How does a small helical binder cover a surface that mixes oily and aromatic side chains with polar groups and both kinds of charge? That is the problem posed by this site on the valyl-tRNA synthetase modifier. All structures and binding effects described here are computed, not measured.

Target sequence: MQCLTHVMKLVAVLSTLLYLSNPLAASLVVDENYCNGVALIAHATAEARQRKTPILQWEENLRSLKGYGVKNKDNVLYNVLPAAIKEVHVVYSRRQSPRDAYVTSFKTCMDNNYGKAVVVK

Starting minibinder, the first parent sequence: MKKSPARERLLAALAELDEAGAEVARTGSAEARRALASVRKRVFAQFREVFKEMNEELREILRSG

This is the structural model for those sequences.
């Protein structure tokens, strides 16, 4: 039993799958929502400093959260966390209030990163 | 400016993460590790709610414009 029609259908299905599988760059563009996420973690980081949480323990808490985001393929959250982790030392050393940490982090993110692509790993 | 319940829940969940992490560090118990995993799920869910809230605000602006 030979069916040229089945071969053509298989080619059409494969072509459709290849089109759907094209990696649309899942690159996140840094916008206000992204910078808000980074700044909210900076706020929480200042609260952790006020609670006297050791800086290395707070960093580890955030790293464990990043690993969970990767597992669930949440591109926005797990891309926000690396940026926020980089700010922990600044927030701790400057001893900012939670409000000041938020405002400074948001402004820095908007000034330095707005409009740039964030590569999803 | 205005309080957001979603933001407050996220900040509360991040404080819970701190407490759960400290308990794992103190005890190393399986119970503490399971509690930490549960808190991570909550933090994750609360982040999604904050982003959803901001996206809904933007959608309202576009609808009114």
């Amino acid at each position: 039993m030979q069916c040229l029609t089945h071969v053509m259908k298989l080619v059409a299905v494969l072509s459709t799958l290849l089109y759907l599988s094209n990696p649309l760059a899942a690159s996140l563009v840094v916008d206000e929502n992204y910078c808000n996420g980074v700044a909210l973690i900076a706020h929480a980081t200042a609260e952790a400093r006020q609670r006297k949480t050791p800086i290395l323990q707070w960093e580890e808490n955030l790293r464990s959260l990043k690993g969970y985001g990767v597992k669930n393929k949440d591109n926005v959250l797990y891309n926000v966390l690396p940026a926020a982790i980089k700010e922990v030392h600044v927030v701790y050393s400057r001893r900012q209030s939670p409000r000041d940490a938020y405002v400074t982090s948001f402004k820095t993110c908007m000034d330095n990163n707005y409009g740039k692509a964030v590569v999803v790993k | 400016m205005k309080k957001s319940p979603a933001r407050e829940r996220l900040l509360a969940a991040l404080a819970e993460l701190d407490e759960a992490g400290a308990e794992v560090a103190r005890t190393g118990s399986a119970e503490a590790r399971r509690a930490l995993a549960s808190v991570r799920k909550r933090v994750f869910a609360q982040f999604r709610e904050v982003f959803k809230e901001m996206n809904e605000e933007l959608r309202e602006i576009l609808r009114s414009g």

## Mutant 1

Problem: What does R40Y+F44T+F51L do in binder helix 2?

Solution: It is predicted to be harmful. Binder Tyr40 adds target Tyr68, but Thr44 keeps only target Leu77 from phenylalanine's broad patch, and Leu51 loses target Gly37. The smaller side chains probably cover too little.

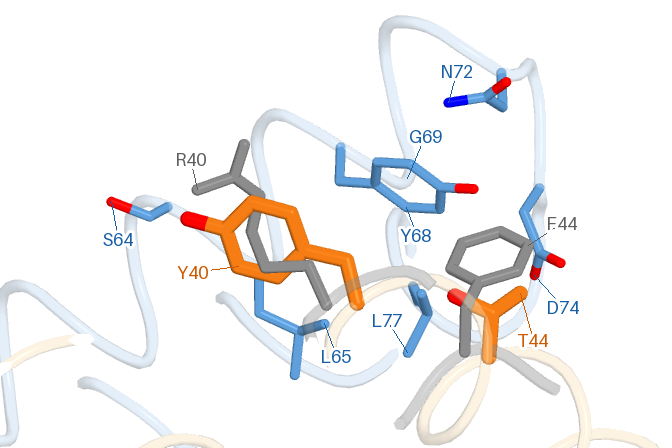
F44T and R40Y (old side chains gray, new orange) with target residues (blue) including Tyr68 and Leu77. Each close-up shows one of several predicted models, with close polar atoms joined by dashes; only those that persist from model to model count as bonds in the text.

## Mutant 2

Problem: How does F47Y+L62Y fare?

Solution: It comes out behind in the prediction. Binder Tyr47 hydrogen-bonds to the target's Gly37 backbone but loses Ile41. Binder Tyr62 newly reaches target Phe106, Lys107, Met110 and Asp111. With gains and losses elsewhere too, the contacts offer no clear explanation.

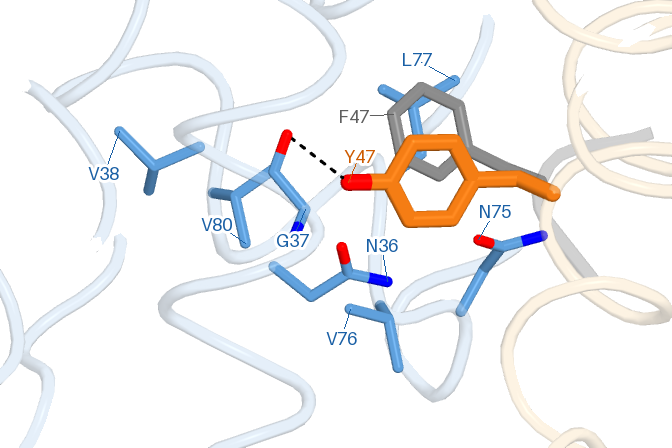
F47Y beside target Gly37, Val76 and Leu77.

## Mutant 3

Problem: What follows from A22K+V43F+F44R?

Solution: The prediction puts it far behind. Binder Arg44 retains only target Tyr68, while binder Lys22 sits near the like charge of target Arg51. Lost packing and repulsion may both contribute.

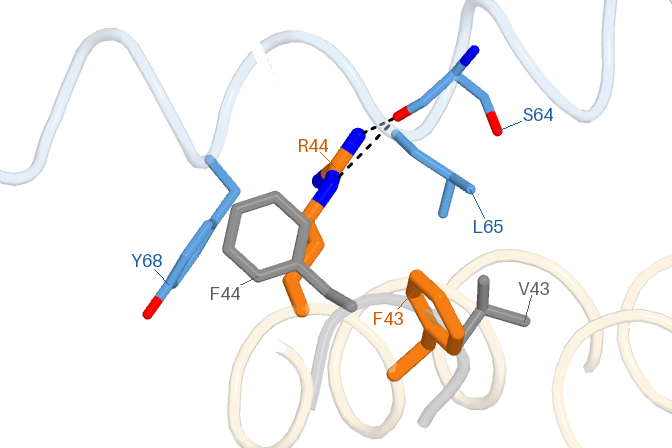
F44R and V43F near target Leu65 and Tyr68, with the old binder overlaid on the new pose.

## Mutant 4

Problem: Where does R7E+F51R land?

Solution: It comes out ahead in the prediction and becomes the parent sequence. Binder Glu7 keeps target Asn36 and Leu40 but loses Tyr102; binder Arg51 keeps target Asn33 and Val76 but loses Gly37. Binder Lys3 picks up target His43, though these shifts hardly explain the gain.

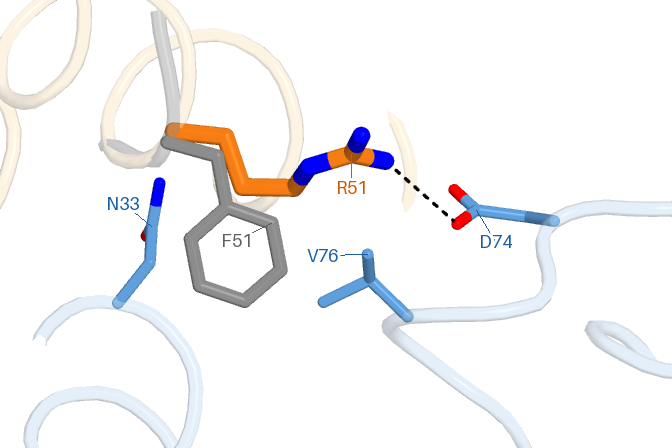
F51R near target Asn33 and Val76, with the old binder overlaid on the new pose.

## Mutant 5

Problem: What happens with K3F+F47Y+L62Y?

Solution: The trio is predicted to be helpful and is carried forward. Binder Phe3 adds target Leu40 and Tyr102 to His43, binder Tyr47 loses target Val80, and binder Tyr62 meets target Met110. The tyrosine pair fell behind earlier, so either the new ring at position 3 or the altered parent sequence may make the difference.

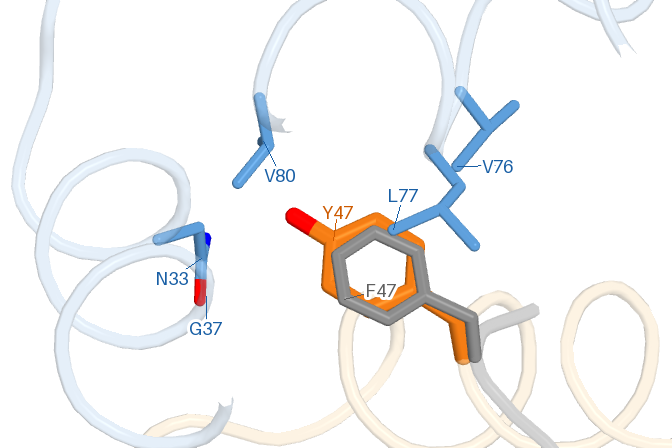
F47Y among target Gly37, Val76, Leu77 and Val80.

## Mutant 6

Problem: How does F3L+L17I+R48S+L58I compare?

Solution: It is predicted to be very harmful, and no reliable complex emerges. In the parent sequence, Phe3 and Leu17 lie against the target and Arg48 forms a salt bridge with target Asp74. Disturbing all three may be too much.

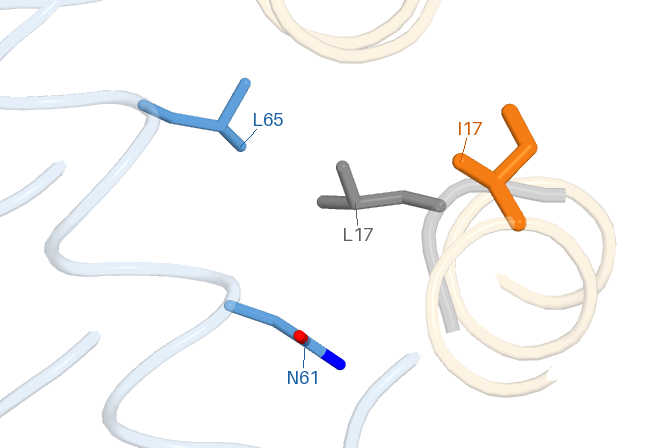
L17I near target Asn61 and Leu65, overlaid on the earlier design's pose.

## Mutant 7

Problem: What is the effect of A32S+K41E?

Solution: It is predicted to be harmless, and the parent sequence stays. Binder position 32 has no lasting contact, and position 41 rests on target Tyr68 with either charge, presumably through its carbon chain.

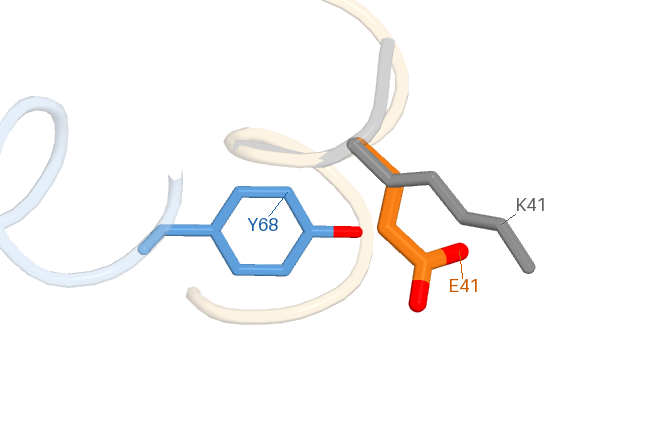
K41E beside target Tyr68.

## Mutant 8

Problem: What about E7R+K41E+V43I?

Solution: This mutant falls behind in the prediction. Binder Arg7 loses glutamate's hydrogen bond to target Asn36, and binder Leu10 leaves target Leu40. These losses may outweigh a new hydrogen bond from binder Glu41 to target Tyr68. Binder Ile43 still meets target Leu65.

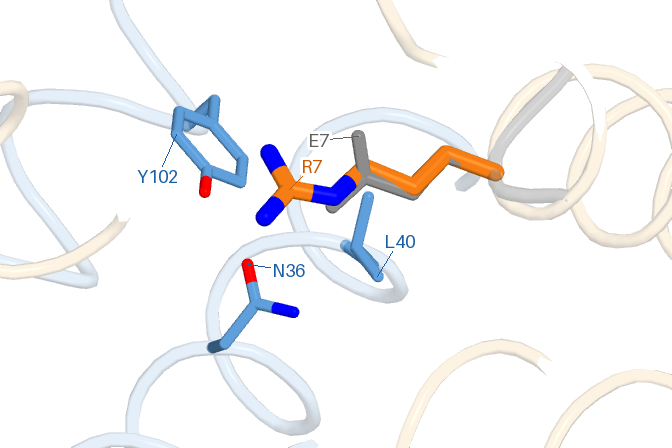
E7R near target Asn36, Leu40 and Tyr102.

## Mutant 9

Problem: How does L14P+L17F+F44L+Y47H turn out?

Solution: It comes out far behind in the prediction, with no trustworthy placement. All four original side chains touch the target, and proline at position 14 probably disrupts helix 1, but no single change can be blamed.

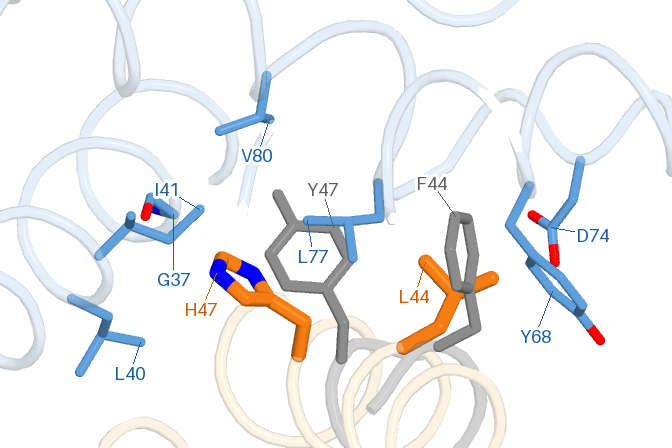
Y47H and F44L near target Gly37, Tyr68 and Leu77, overlaid on the earlier design's pose.

## Mutant 10

Problem: What does L14N+V43Y bring?

Solution: The pair is predicted to be very harmful, leaving the binding arrangement uncertain. Binder Leu14 and Val43 ordinarily meet target Ala44 and Leu65, nonpolar neighbours that probably suit an amide and a bulky phenol poorly.

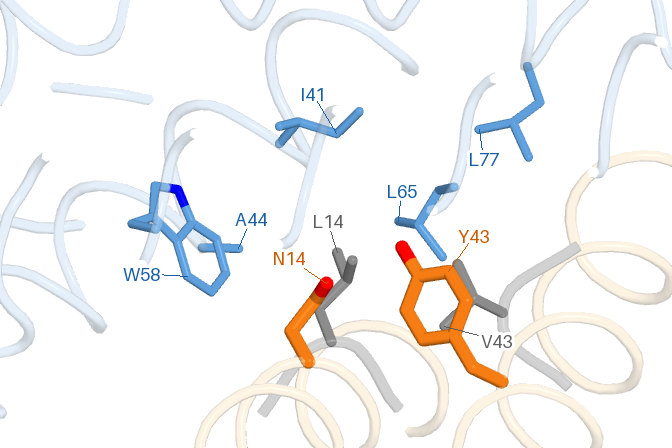
L14N and V43Y near target Ala44 and Leu65.

## Mutant 11

Problem: Where does K41E+R42K+V43I stand?

Solution: It comes out about level in the prediction and is not kept. Binder Glu41 only grazes target Tyr68, binder Lys42 stays clear, and binder Ile43 holds target Leu65. Since two of these changes also appear in mutant 8, E7R is the likely liability there.

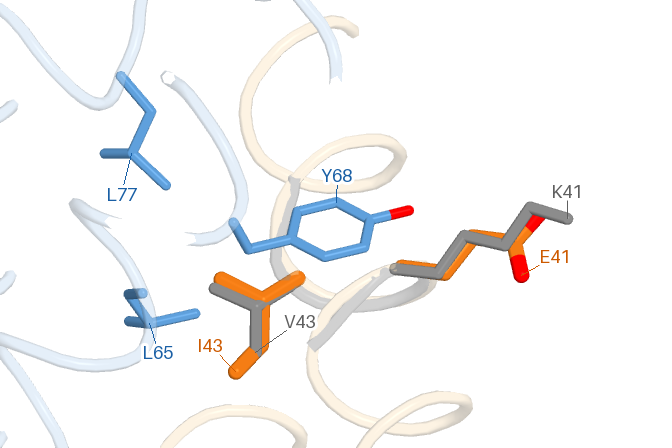
V43I and K41E beside target Leu65 and Tyr68.

## Mutant 12

Problem: What results from F3I+L11K+D18N+E53D?

Solution: The prediction places it far behind. Binder Ile3 disengages, Lys11 loses target Leu40 and Ala44, and binder Asn18 gives up the salt bridge to target Arg51, although binder Glu19 forms one instead. Binder position 53 stays out of contact. Lost nonpolar packing plausibly adds to the rearranged charges.

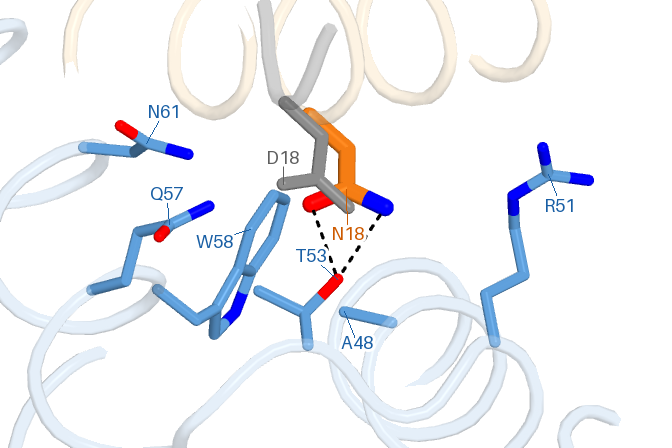
D18N near target Arg51, Thr53 and Trp58.

## Mutant 13

Problem: How does L10F+M54S+N55P+G65S fare?

Solution: Predicted to be helpful, it becomes the parent sequence. Binder Phe10 extends from target Leu40 to Ile41 and Leu77. Binder Ser54 loses target Asn33, and binder Pro55 and Ser65 merely brush the surface, yet helix 3 gains contacts with target Asn33, Phe106 and Asp111. Fuller hydrophobic packing and a resettled helix could both contribute.

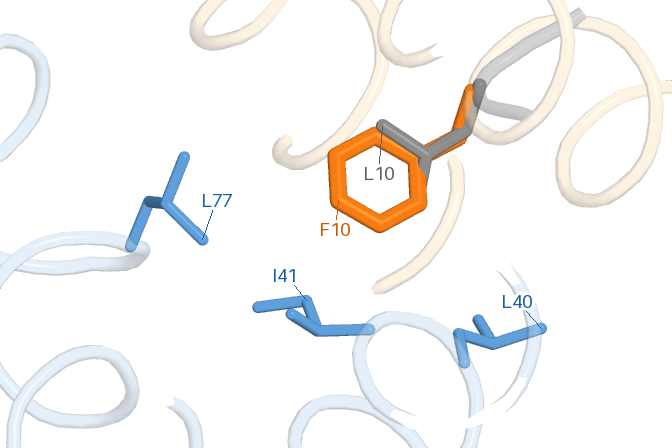
L10F beside target Leu40, Ile41 and Leu77.

## Mutant 14

Problem: What does L11I+K41Y+V43A+Y47M do?

Solution: It is predicted to be harmful. Binder Tyr41 keeps target Tyr68, but Ile11 loses target Ala44, Ala43 scarcely reaches target Leu65, and Met47 retains only target Leu77. Thinner nonpolar coverage is the likely cost.

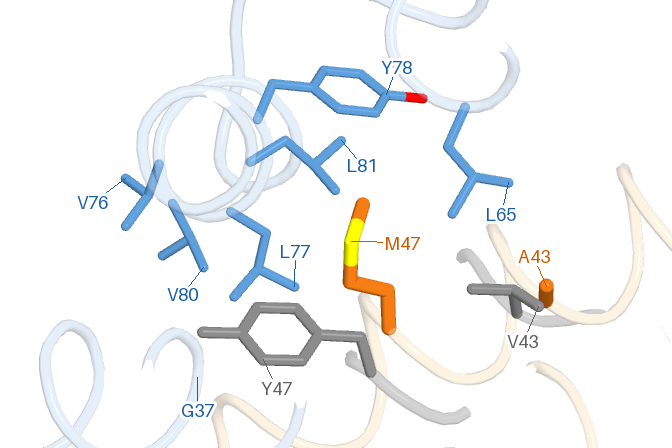
Y47M and V43A near target Gly37, Leu65, Val76 and Leu77.

## Mutant 15

Problem: How does F3L+P5L+R40L+Y47F compare?

Solution: The set is predicted to be harmless but is not adopted. Binder Leu40 and Phe47 preserve their predecessors' contacts, and position 5 stays unengaged. Binder Leu3 only skims target Leu40 and His43, a loss apparently tolerated in this combination.

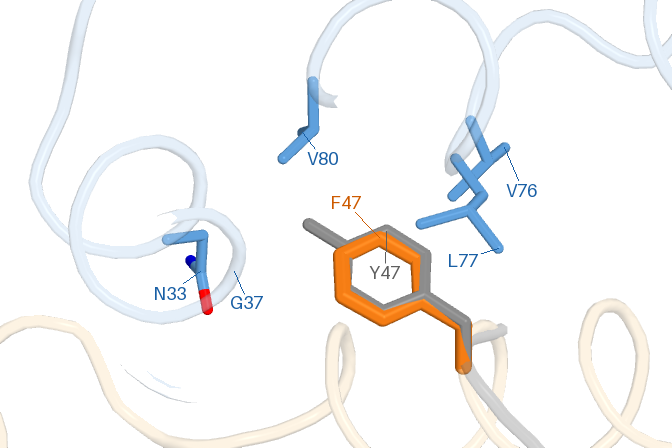
Y47F among target Gly37, Val76, Leu77 and Val80.

## Mutant 16

Problem: What follows from Q46A+Y47F?

Solution: The prediction is about even, so the parent sequence stands. Binder position 46 has no persistent partner, while Phe47 keeps target Gly37, Val76 and Leu77, though not Val80. The tyrosine hydroxyl appears dispensable.

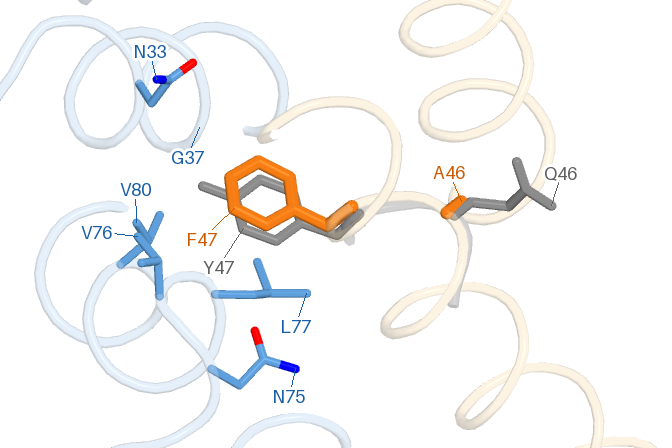
Y47F and Q46A with target Gly37, Val76 and Leu77.

## Mutant 17

Problem: What happens with L11M+A15Q+D18T+R40L?

Solution: It is predicted to be harmless, and the parent sequence remains. Binder Met11 and Leu40 maintain their packing. Binder Thr18 loses the salt bridge but hydrogen-bonds to target Gln57 and Asn61, while binder Gln15 engages target Ala44, Arg51 and Trp58, perhaps compensating.

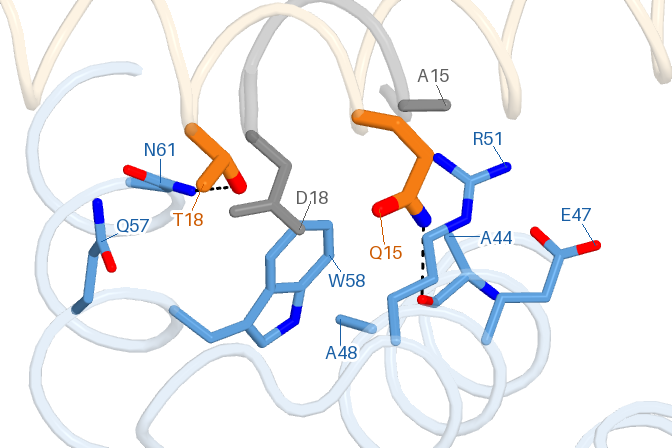
D18T and A15Q near target Ala44, Arg51, Gln57 and Asn61.

## Mutant 18

Problem: Where does F10M+L11V+K41Y+L58M land?

Solution: It trails far behind in the prediction, without a dependable bound structure. In the parent sequence, Phe10 and Leu11 both cover target Leu40, and binder Leu58 meets target Glu32, Asn33 and Asn36. Reshaping these together may spoil the fit.

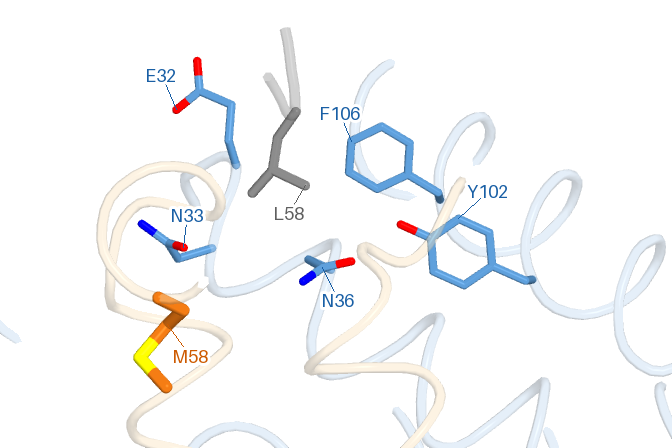
L58M near target Glu32, Asn33 and Asn36, overlaid on the earlier design's pose.

## What the target wants

The best design is mutant 13, predicted to be far ahead of the start. It carries K3F+R7E+L10F+F47Y+F51R+M54S+N55P+L62Y+G65S.

Final sequence: MKFSPAEERFLAALAELDEAGAEVARTGSAEARRALASVRKRVFAQYREVRKESPEELREIYRSS

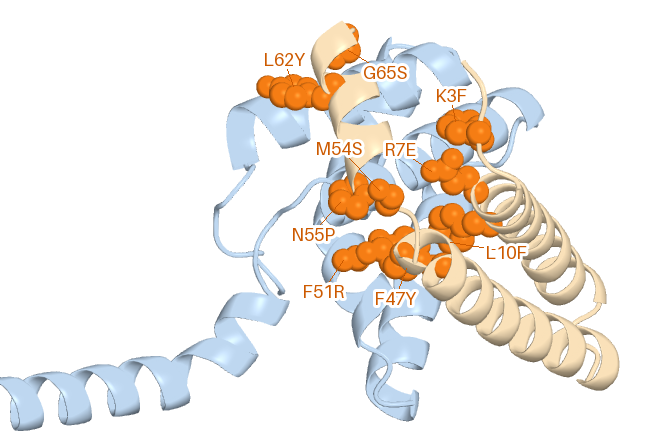
The final complex, with the target pale blue, the binder pale orange and changed side chains as orange spheres.

The predictions favor a broad hydrophobic face. Binder positions 10, 44 and 47 suit aromatic rings, which converge on target Leu77; either phenylalanine or tyrosine serves at 47. Around them, the favored binder has leucine or methionine at 11, leucines at 14 and 17, and valine or isoleucine at 43. Binder Phe3 and helix 3 residues Leu58, Ile61 and Tyr62 widen the footprint, though their separate contributions are unresolved.

At the polar edges, the predictions favor glutamate over arginine at binder position 7, facing target Asn36. Binder Asp18, Arg48 and Arg59 form modelled salt bridges with target Arg51, Asp74 and Glu32, respectively, although other contacts may substitute for the first. Binder positions 40 and 41 tolerate some variety.

The predictions disfavor combinations that remove the central rings, put polar or charged groups against nonpolar patches, place proline in the middle of helix 1, or bring positive charge beside target Arg51.